Q: The target is a putative guanylate kinase.

Target sequence: MIYCLIGQSASGKSTIERNLEEMGFPRIISYTTRPLRKGETNGVDYHFIDCQTFHELKNKGFFAETAQYRDWWYGLSLDGLDYRDNIYIVVVTVHGYKELLRIVGKENVKAIHIKVDARERMKRQLKRGDEVDEIIRRFYTDRSDFADVEEISDYIVVNEEIDSAIKDVIRIISSKAK

Starting binder: KKMTEKERKEAFQKLKELFDEIEKLLIERGLDDLSEIPEEEWEKQMKKFNELFDKFSDDPDAELRDEIYYDFRN

Modelled complex:
Amino acid sequence: MIYCLIGQSASGKSTIERNLEEMGFPRIISYTTRPLRKGETNGVDYHFIDCQTFHELKNKGFFAETAQYRDWWYGLSLDGLDYRDNIYIVVVTVHGYKELLRIVGKENVKAIHIKVDARERMKRQLKRGDEVDEIIRRFYTDRSDFADVEEISDYIVVNEEIDSAIKDVIRIISSKAK
Amino acid sequence: KKMTEKERKEAFQKLKELFDEIEKLLIERGLDDLSEIPEEEWEKQMKKFNELFDKFSDDPDAELRDEIYYDFRN
Repeated sequence: MIYCLIGQSASGKSTIERNLEEMGFPRIISYTTRPLRKGETNGVDYHFIDCQTFHELKNKGFFAETAQYRDWWYGLSLDGLDYRDNIYIVVVTVHGYKELLRIVGKENVKAIHIKVDARERMKRQLKRGDEVDEIIRRFYTDRSDFADVEEISDYIVVNEEIDSAIKDVIRIISSKAK
Repeated sequence: KKMTEKERKEAFQKLKELFDEIEKLLIERGLDDLSEIPEEEWEKQMKKFNELFDKFSDDPDAELRDEIYYDFRN
């Protein structure tokens, strides 16, 4: 089973993903052609590859889902993953989830919506020192990209407190093992 | 109809001014953070944001849809 963590900006989805990985739930690491940034690690944040390598892998059918942003490419691969018999965690966009659902079917992928209200998200972004321009862009982008999130998600986890949200996600993932 | 580049910049500047209005409200009332703003006033501010955002939703190439994957994980 692939569990997709989807959520608007500052929902805490990456923190939840990291905690699940530390508990032994393998994370699916995406590929990108963008340069590695300060504080990022190859094979952790992304597999950072050059554009030629990316297109070679794409032409071989290696990626389940690809996206382009400006001159940079992003790809998600299921290659070598036994997702029918094992649990995998991945943070994806709503679009990325819909592509996975189309490719592997509803029996192999579930969406967990990490939900936080707009006021709390804006407060978190301001507290972490995000530029106002980026806060505005994220709110605008999220408004359209998440318009149908309640309809498409299999589960909703409200993140008022991170430790409680992590426990709720673990309860969802563990319910299949029973 | 699509906005001109000048109209988009002006609308974006108005969105930034709405943030200044929220900050001014916090200072004037001695509030520590956004959670202390009364629901009625918060909804009034959010309505202003949404009205400005609606102007951009008619233009799929609007600058507001700029970064996806890096910011997506945050």

All structures and binding changes here are a model's predictions, not experimental observations.

What do D66S and Y70F do to the binder?

A: Computed binding is essentially unchanged, so neither is kept. S66 gains hydrogen bonds to target E134 and T141, and ring 70 moves from target R37 to Y46 and Y74. Binder R65 loses its hydrogen bond to target S144, perhaps offsetting the gains.

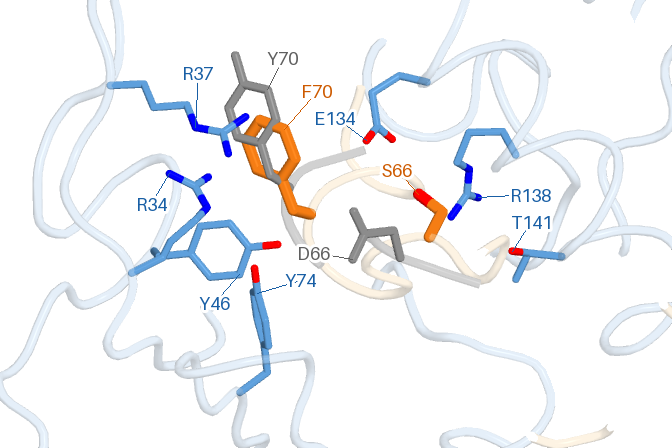
D66S and Y70F near target Y46, Y74, E134 and T141, with old side chains gray, new ones orange and target residues blue. Dashes in these pictures mark polar contacts in a single prediction; the discussion ignores those that don't recur across predictions.

Q: What about R65A, E67D and I68V?

A: Predicted affinity falls sharply, with no reliable bound structure. Alanine cannot reproduce R65's bonds to target S144 and D145, and the shorter D67 may miss target Y69, but the effects cannot be separated.

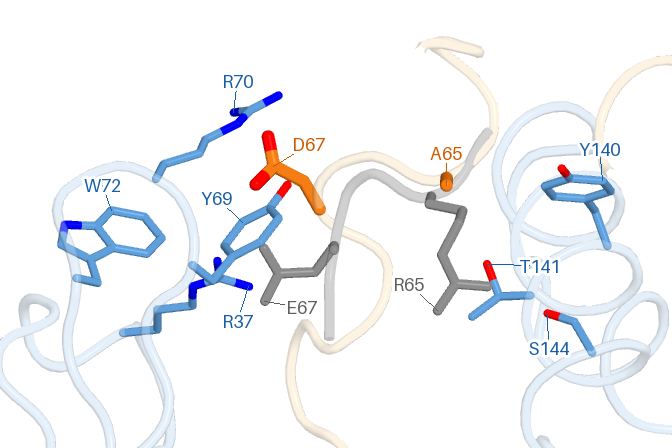
R65A and E67D overlaid on the parent's pose, near target Y69 and S144.

Q: And K16I, L34V and I68V?

A: Computed binding goes down. Helix residue 16 loses its salt bridge to target D133, and the shorter V34 no longer reaches target M122. These losses seem to outweigh V68's new contacts with target R137, R138 and T141.

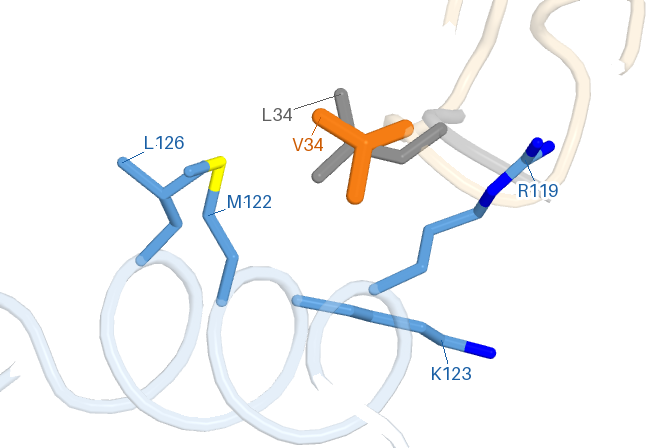
L34V beside target R119, M122 and K123.

Q: How does L15F with D54W and N74V fare?

A: Predicted affinity drops steeply, and the binder cannot be placed with confidence. F15 may crowd target I136, while W54 cannot keep the salt bridge to target R143. N74 bonded through its backbone, so valine's effect is less clear.

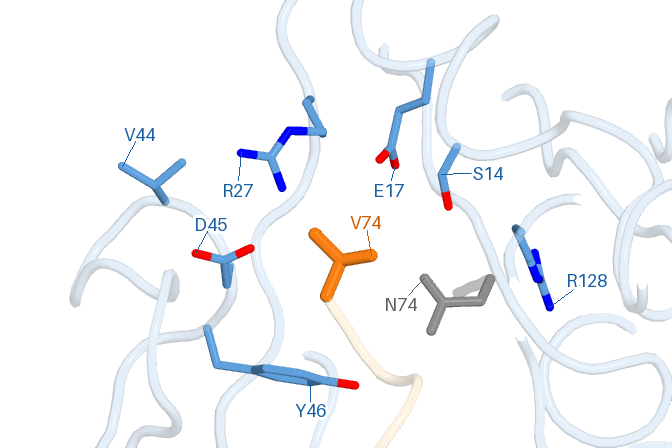
N74V overlaid on the parent's pose, near target S14 and R128.

Q: What follows from E63D, L64A and D71N?

A: Computed binding goes far down, leaving the pose uncertain. Loop residue E63 had no lasting contact, but L64 lay against target Y140, which alanine probably covers poorly. D71N also removes a charge from the binder's tail.

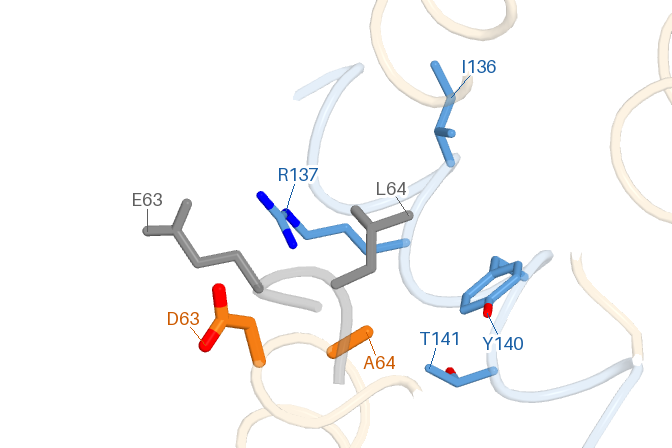
E63D and L64A near target R137 and Y140.

Q: What about F53Y and D54E, in the second helix?

A: Predicted affinity falls a long way, and no dependable pose emerges. F53 sat among target I136, F139, Y140 and R143, where a hydroxyl may fit badly. The longer E54 could also misalign the salt bridge to R143.

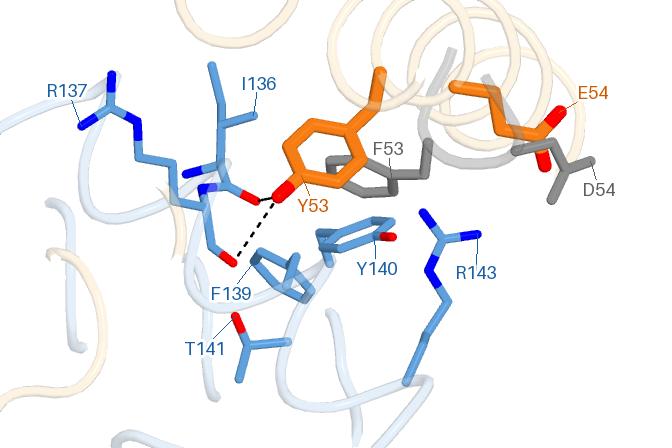
F53Y and D54E beside target I136, F139, Y140 and R143.

Q: And L26V with F53L?

A: Computed binding goes up, and this mutant becomes the parent. Residue 26 has no stable target contact either way. L53 keeps target Y140 and R143, while binder F49 now reaches target F139 and binder M46 meets target M122. The smaller leucine may let the helix settle better, though neither mutation is tested alone.

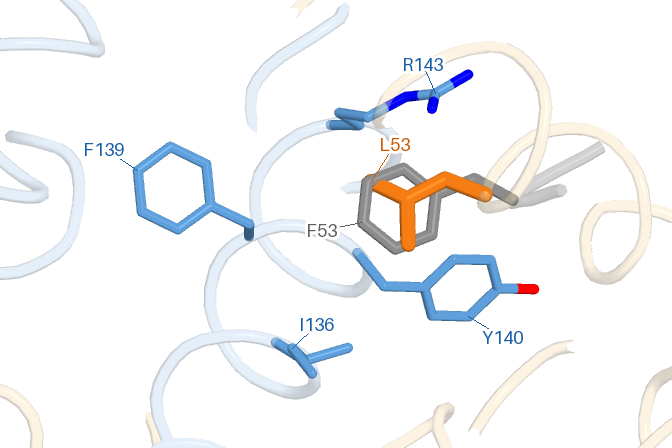
F53L beside target F139, Y140 and R143.

Q: What do L34R, D54E and E63A do?

A: Predicted affinity plunges, with no trustworthy placement. L34 nestled against target R119, M122 and K123, where arginine would probably be repelled. E63 only grazed the target, and D54E again comes with other changes, so its share is unknown.

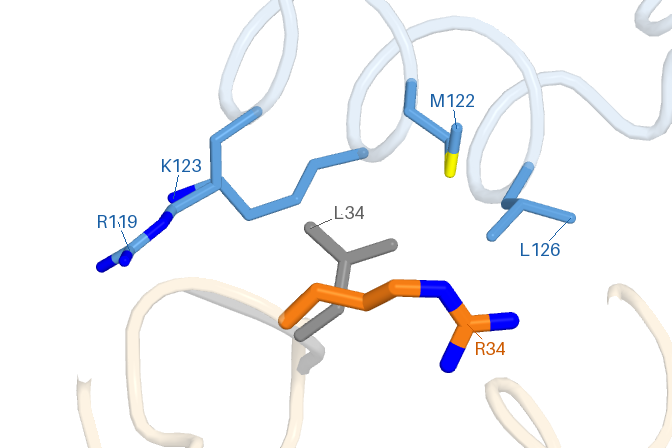
L34R beside target R119, M122 and K123.

Q: How about L15K and D33K?

A: Computed binding goes down sharply, and the bound structure is doubtful. K15 puts a charge where leucine met hydrophobic target I136. K33 replaces an acid paired with target K127, likely turning attraction into repulsion.

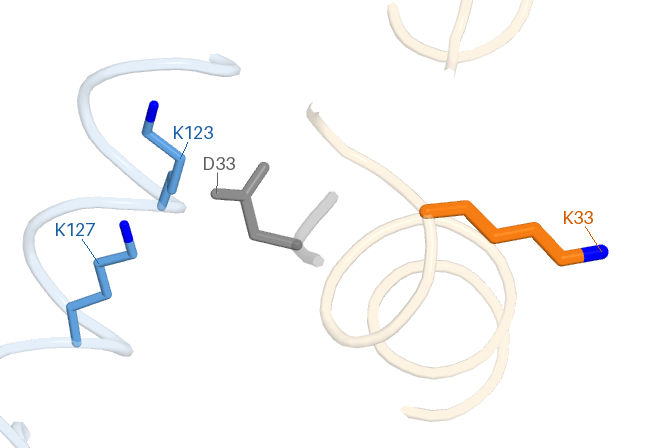
D33K overlaid on the parent's pose, near target K123 and K127.

Q: What happens with F19V, D66S and Y70F?

A: Predicted affinity rises, and all three carry forward. V19 retains only target V132 from phenylalanine's broad patch, but binder K16 and F49 gain target I136, and binder E23 gains target L126. S66 hydrogen-bonds to target E134 and T141, and F70 meets target Y69. D66S with Y70F was neutral earlier, so F19V may help the helices seat, although the parent has also changed.

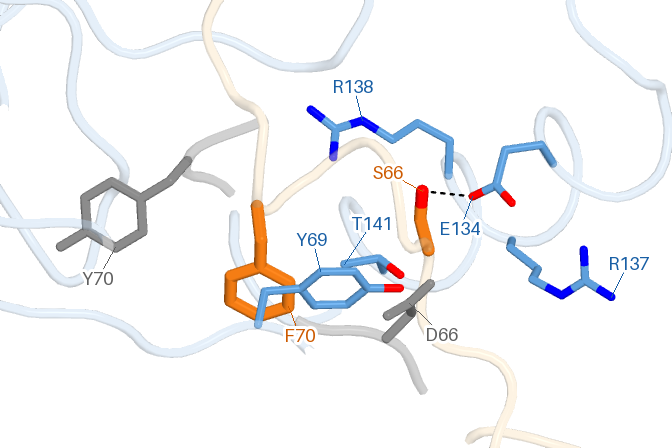
D66S and Y70F near target Y69, E134 and T141, with the old binder overlaid on the new pose.

Q: And D33L, F70Y and R73E?

A: Computed binding goes far down. L33 loses the salt bridge to target K123, and binder L34 and W42 let go of target M122. Y70 shifts to target Y74, and E73 trades a salt bridge with target E17 for one with R37, which apparently does not compensate.

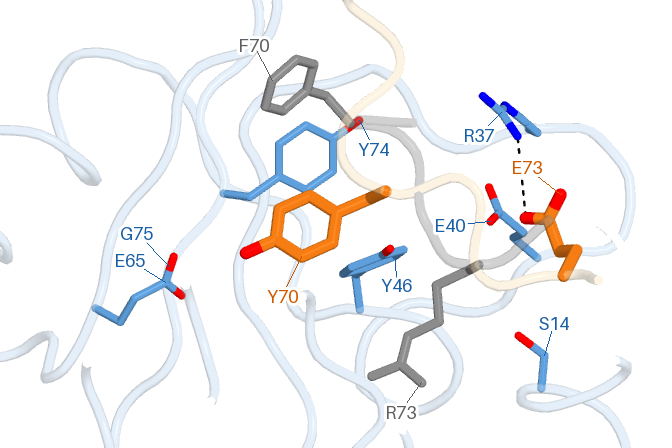
F70Y and R73E near target S14, R37 and Y74.

Q: What about E23Q and Y69R?

A: Predicted affinity falls. Q23 still touches target L126, but R69 only brushes target R138, whereas tyrosine rested on target T93, T141 and D145. Binder D71 also loses its bridge to target R34, suggesting a displaced tail.

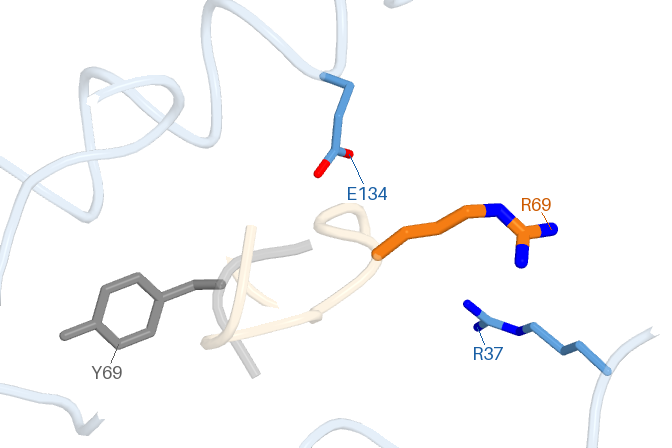
Y69R near target R37 and E134, with the old binder overlaid on the new pose.

Q: How do F70L and D71R fare?

A: Computed binding drops heavily. L70 keeps the contact with target Y69. Residue 71, however, gives up salt bridges to target R34 and R37 and brings a positive charge near R37, making the charge reversal the likelier cause.

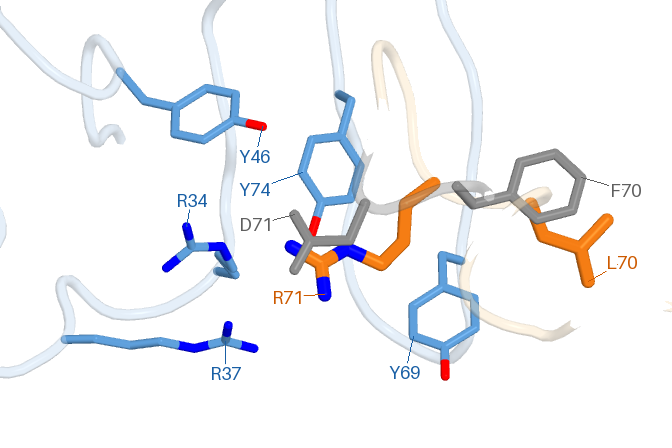
F70L and D71R near target R34, R37 and Y69.

Q: And W42D with F56I?

A: Predicted affinity falls steeply. D42 forms salt bridges with target R119 and K123 but loses M122, and binder L34 detaches from R119. I56 still touches target Y140, without the backbone hydrogen bond. Charge pairing seems a poor substitute for tryptophan's broad surface.

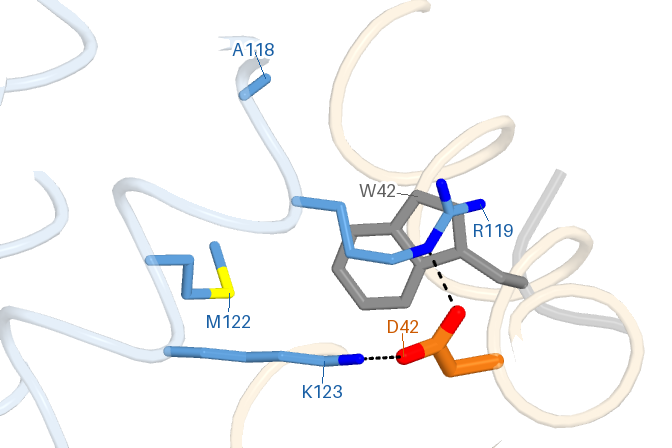
W42D beside target R119, M122 and K123.

Q: What comes of Y69R with D71T?

A: Computed binding goes down. Neither new residue holds a lasting contact, so the tyrosine's fit against target T93, T141 and D145 disappears along with the bridges to target R34 and R37. Binder L64 and I68 lose contacts too, suggesting a looser tail.

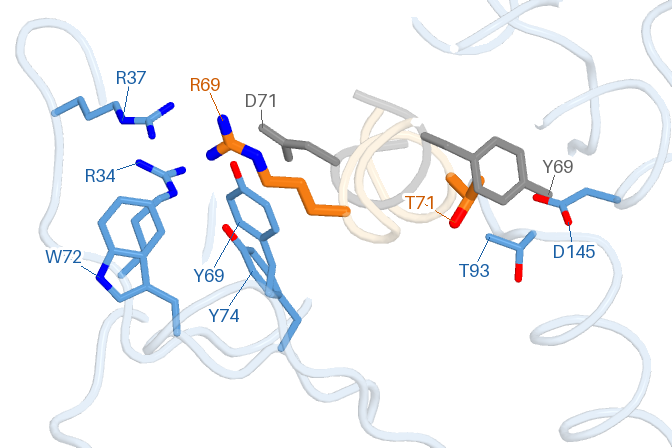
Y69R and D71T near target R34, R37, T93 and D145, with the old binder overlaid on the new pose.

Q: What about E36D and R65F?

A: Predicted affinity falls greatly, and the model finds no convincing pose. E36 only skimmed target R119, whereas R65 paired with target D145. Losing that pair is the more plausible cause, consistent with the earlier mutant carrying R65A.

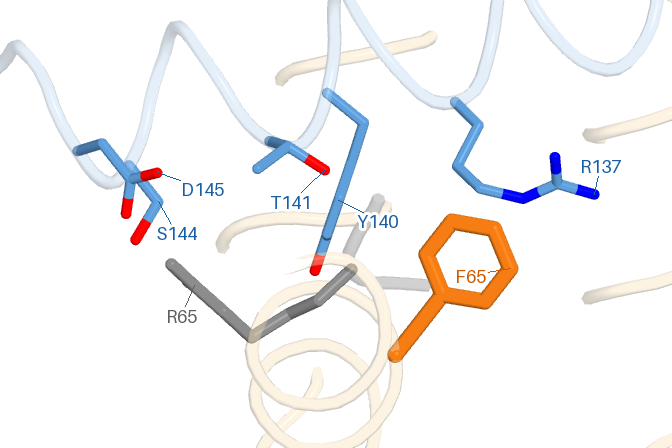
R65F near target Y140, S144 and D145.

Q: And I37D with E67H?

A: Computed binding goes down sharply, and the binder shifts position. Residue 37 loses its backbone hydrogen bond to target R119, as does binder L34, so isoleucine may have shaped that loop. H67 also loses the salt bridge to target R70.

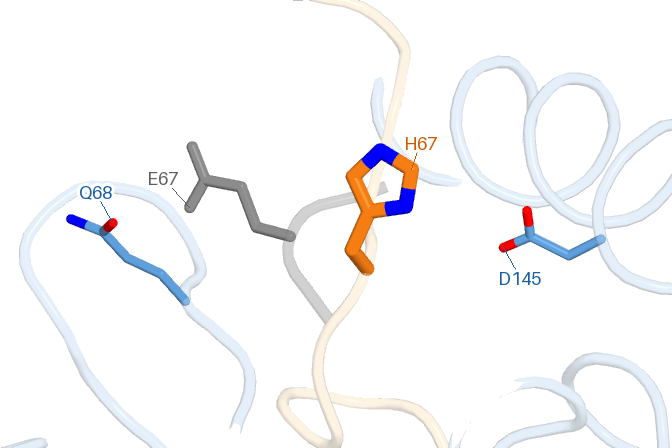
E67H near target Q68 and D145, with the old binder overlaid on the new pose.

Q: What do E23Q, S66D and F72L do?

A: Predicted affinity falls. Q23 keeps target L126, but D66 loses serine's hydrogen bonds to target E134 and T141, perhaps repelled by E134. L72 makes only glancing contacts where phenylalanine sat against target V91.

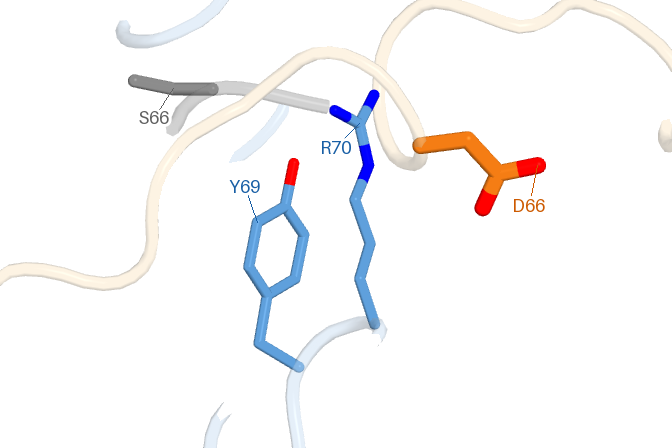
S66D near target Y69 and R70, with the old binder overlaid on the new pose.

Q: Which design is best overall?

A: The parent carrying F19V, L26V, F53L, D66S and Y70F. Its predicted affinity is far above the start's, and its interface is modelled with confidence.

Final binder: KKMTEKERKEAFQKLKELVDEIEKLVIERGLDDLSEIPEEEWEKQMKKFNELLDKFSDDPDAELRSEIYFDFRN

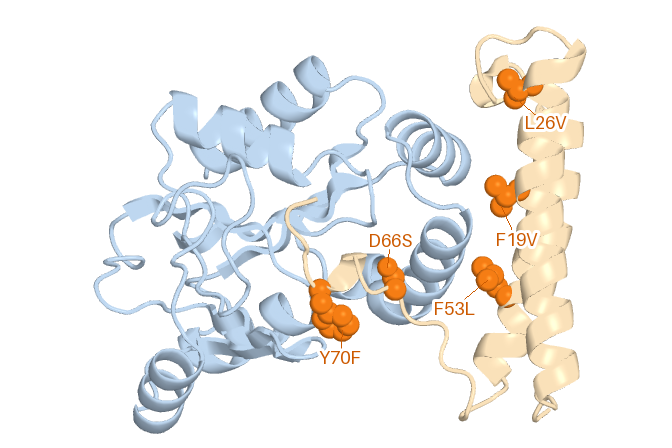
The final complex, with the target pale blue, the binder pale orange and the changed side chains as orange spheres.

Q: What does this target want from a binder?

A: Every mutant combines changes, so single-position preferences are inferences. The predictions favor hydrophobic cover on the target's helices: binder F12, L15 and F49 at target I136, binder L34 and W42 at target M122, and binder L53, F56 and L64 at target Y140. Bigger is not always better, since the best design has valine at 19 and leucine at 53.

Around that core, they favor matched charges: binder K16 with target D133, D33 with target K123, D54 with target R143, and R65 with target D145. The loop holding binder L34, S35 and I37 should keep its backbone bonds to target R119.

In the binder's tail, they favor a small polar residue at 66, aromatic rings at 69 and 72, and acids at 67 and 71, facing target R70 and the R34 and R37 pair respectively. They disfavor reversing paired charges or putting a charge at binder 15, 34, 37, 42 or 69, even when it creates new salt bridges.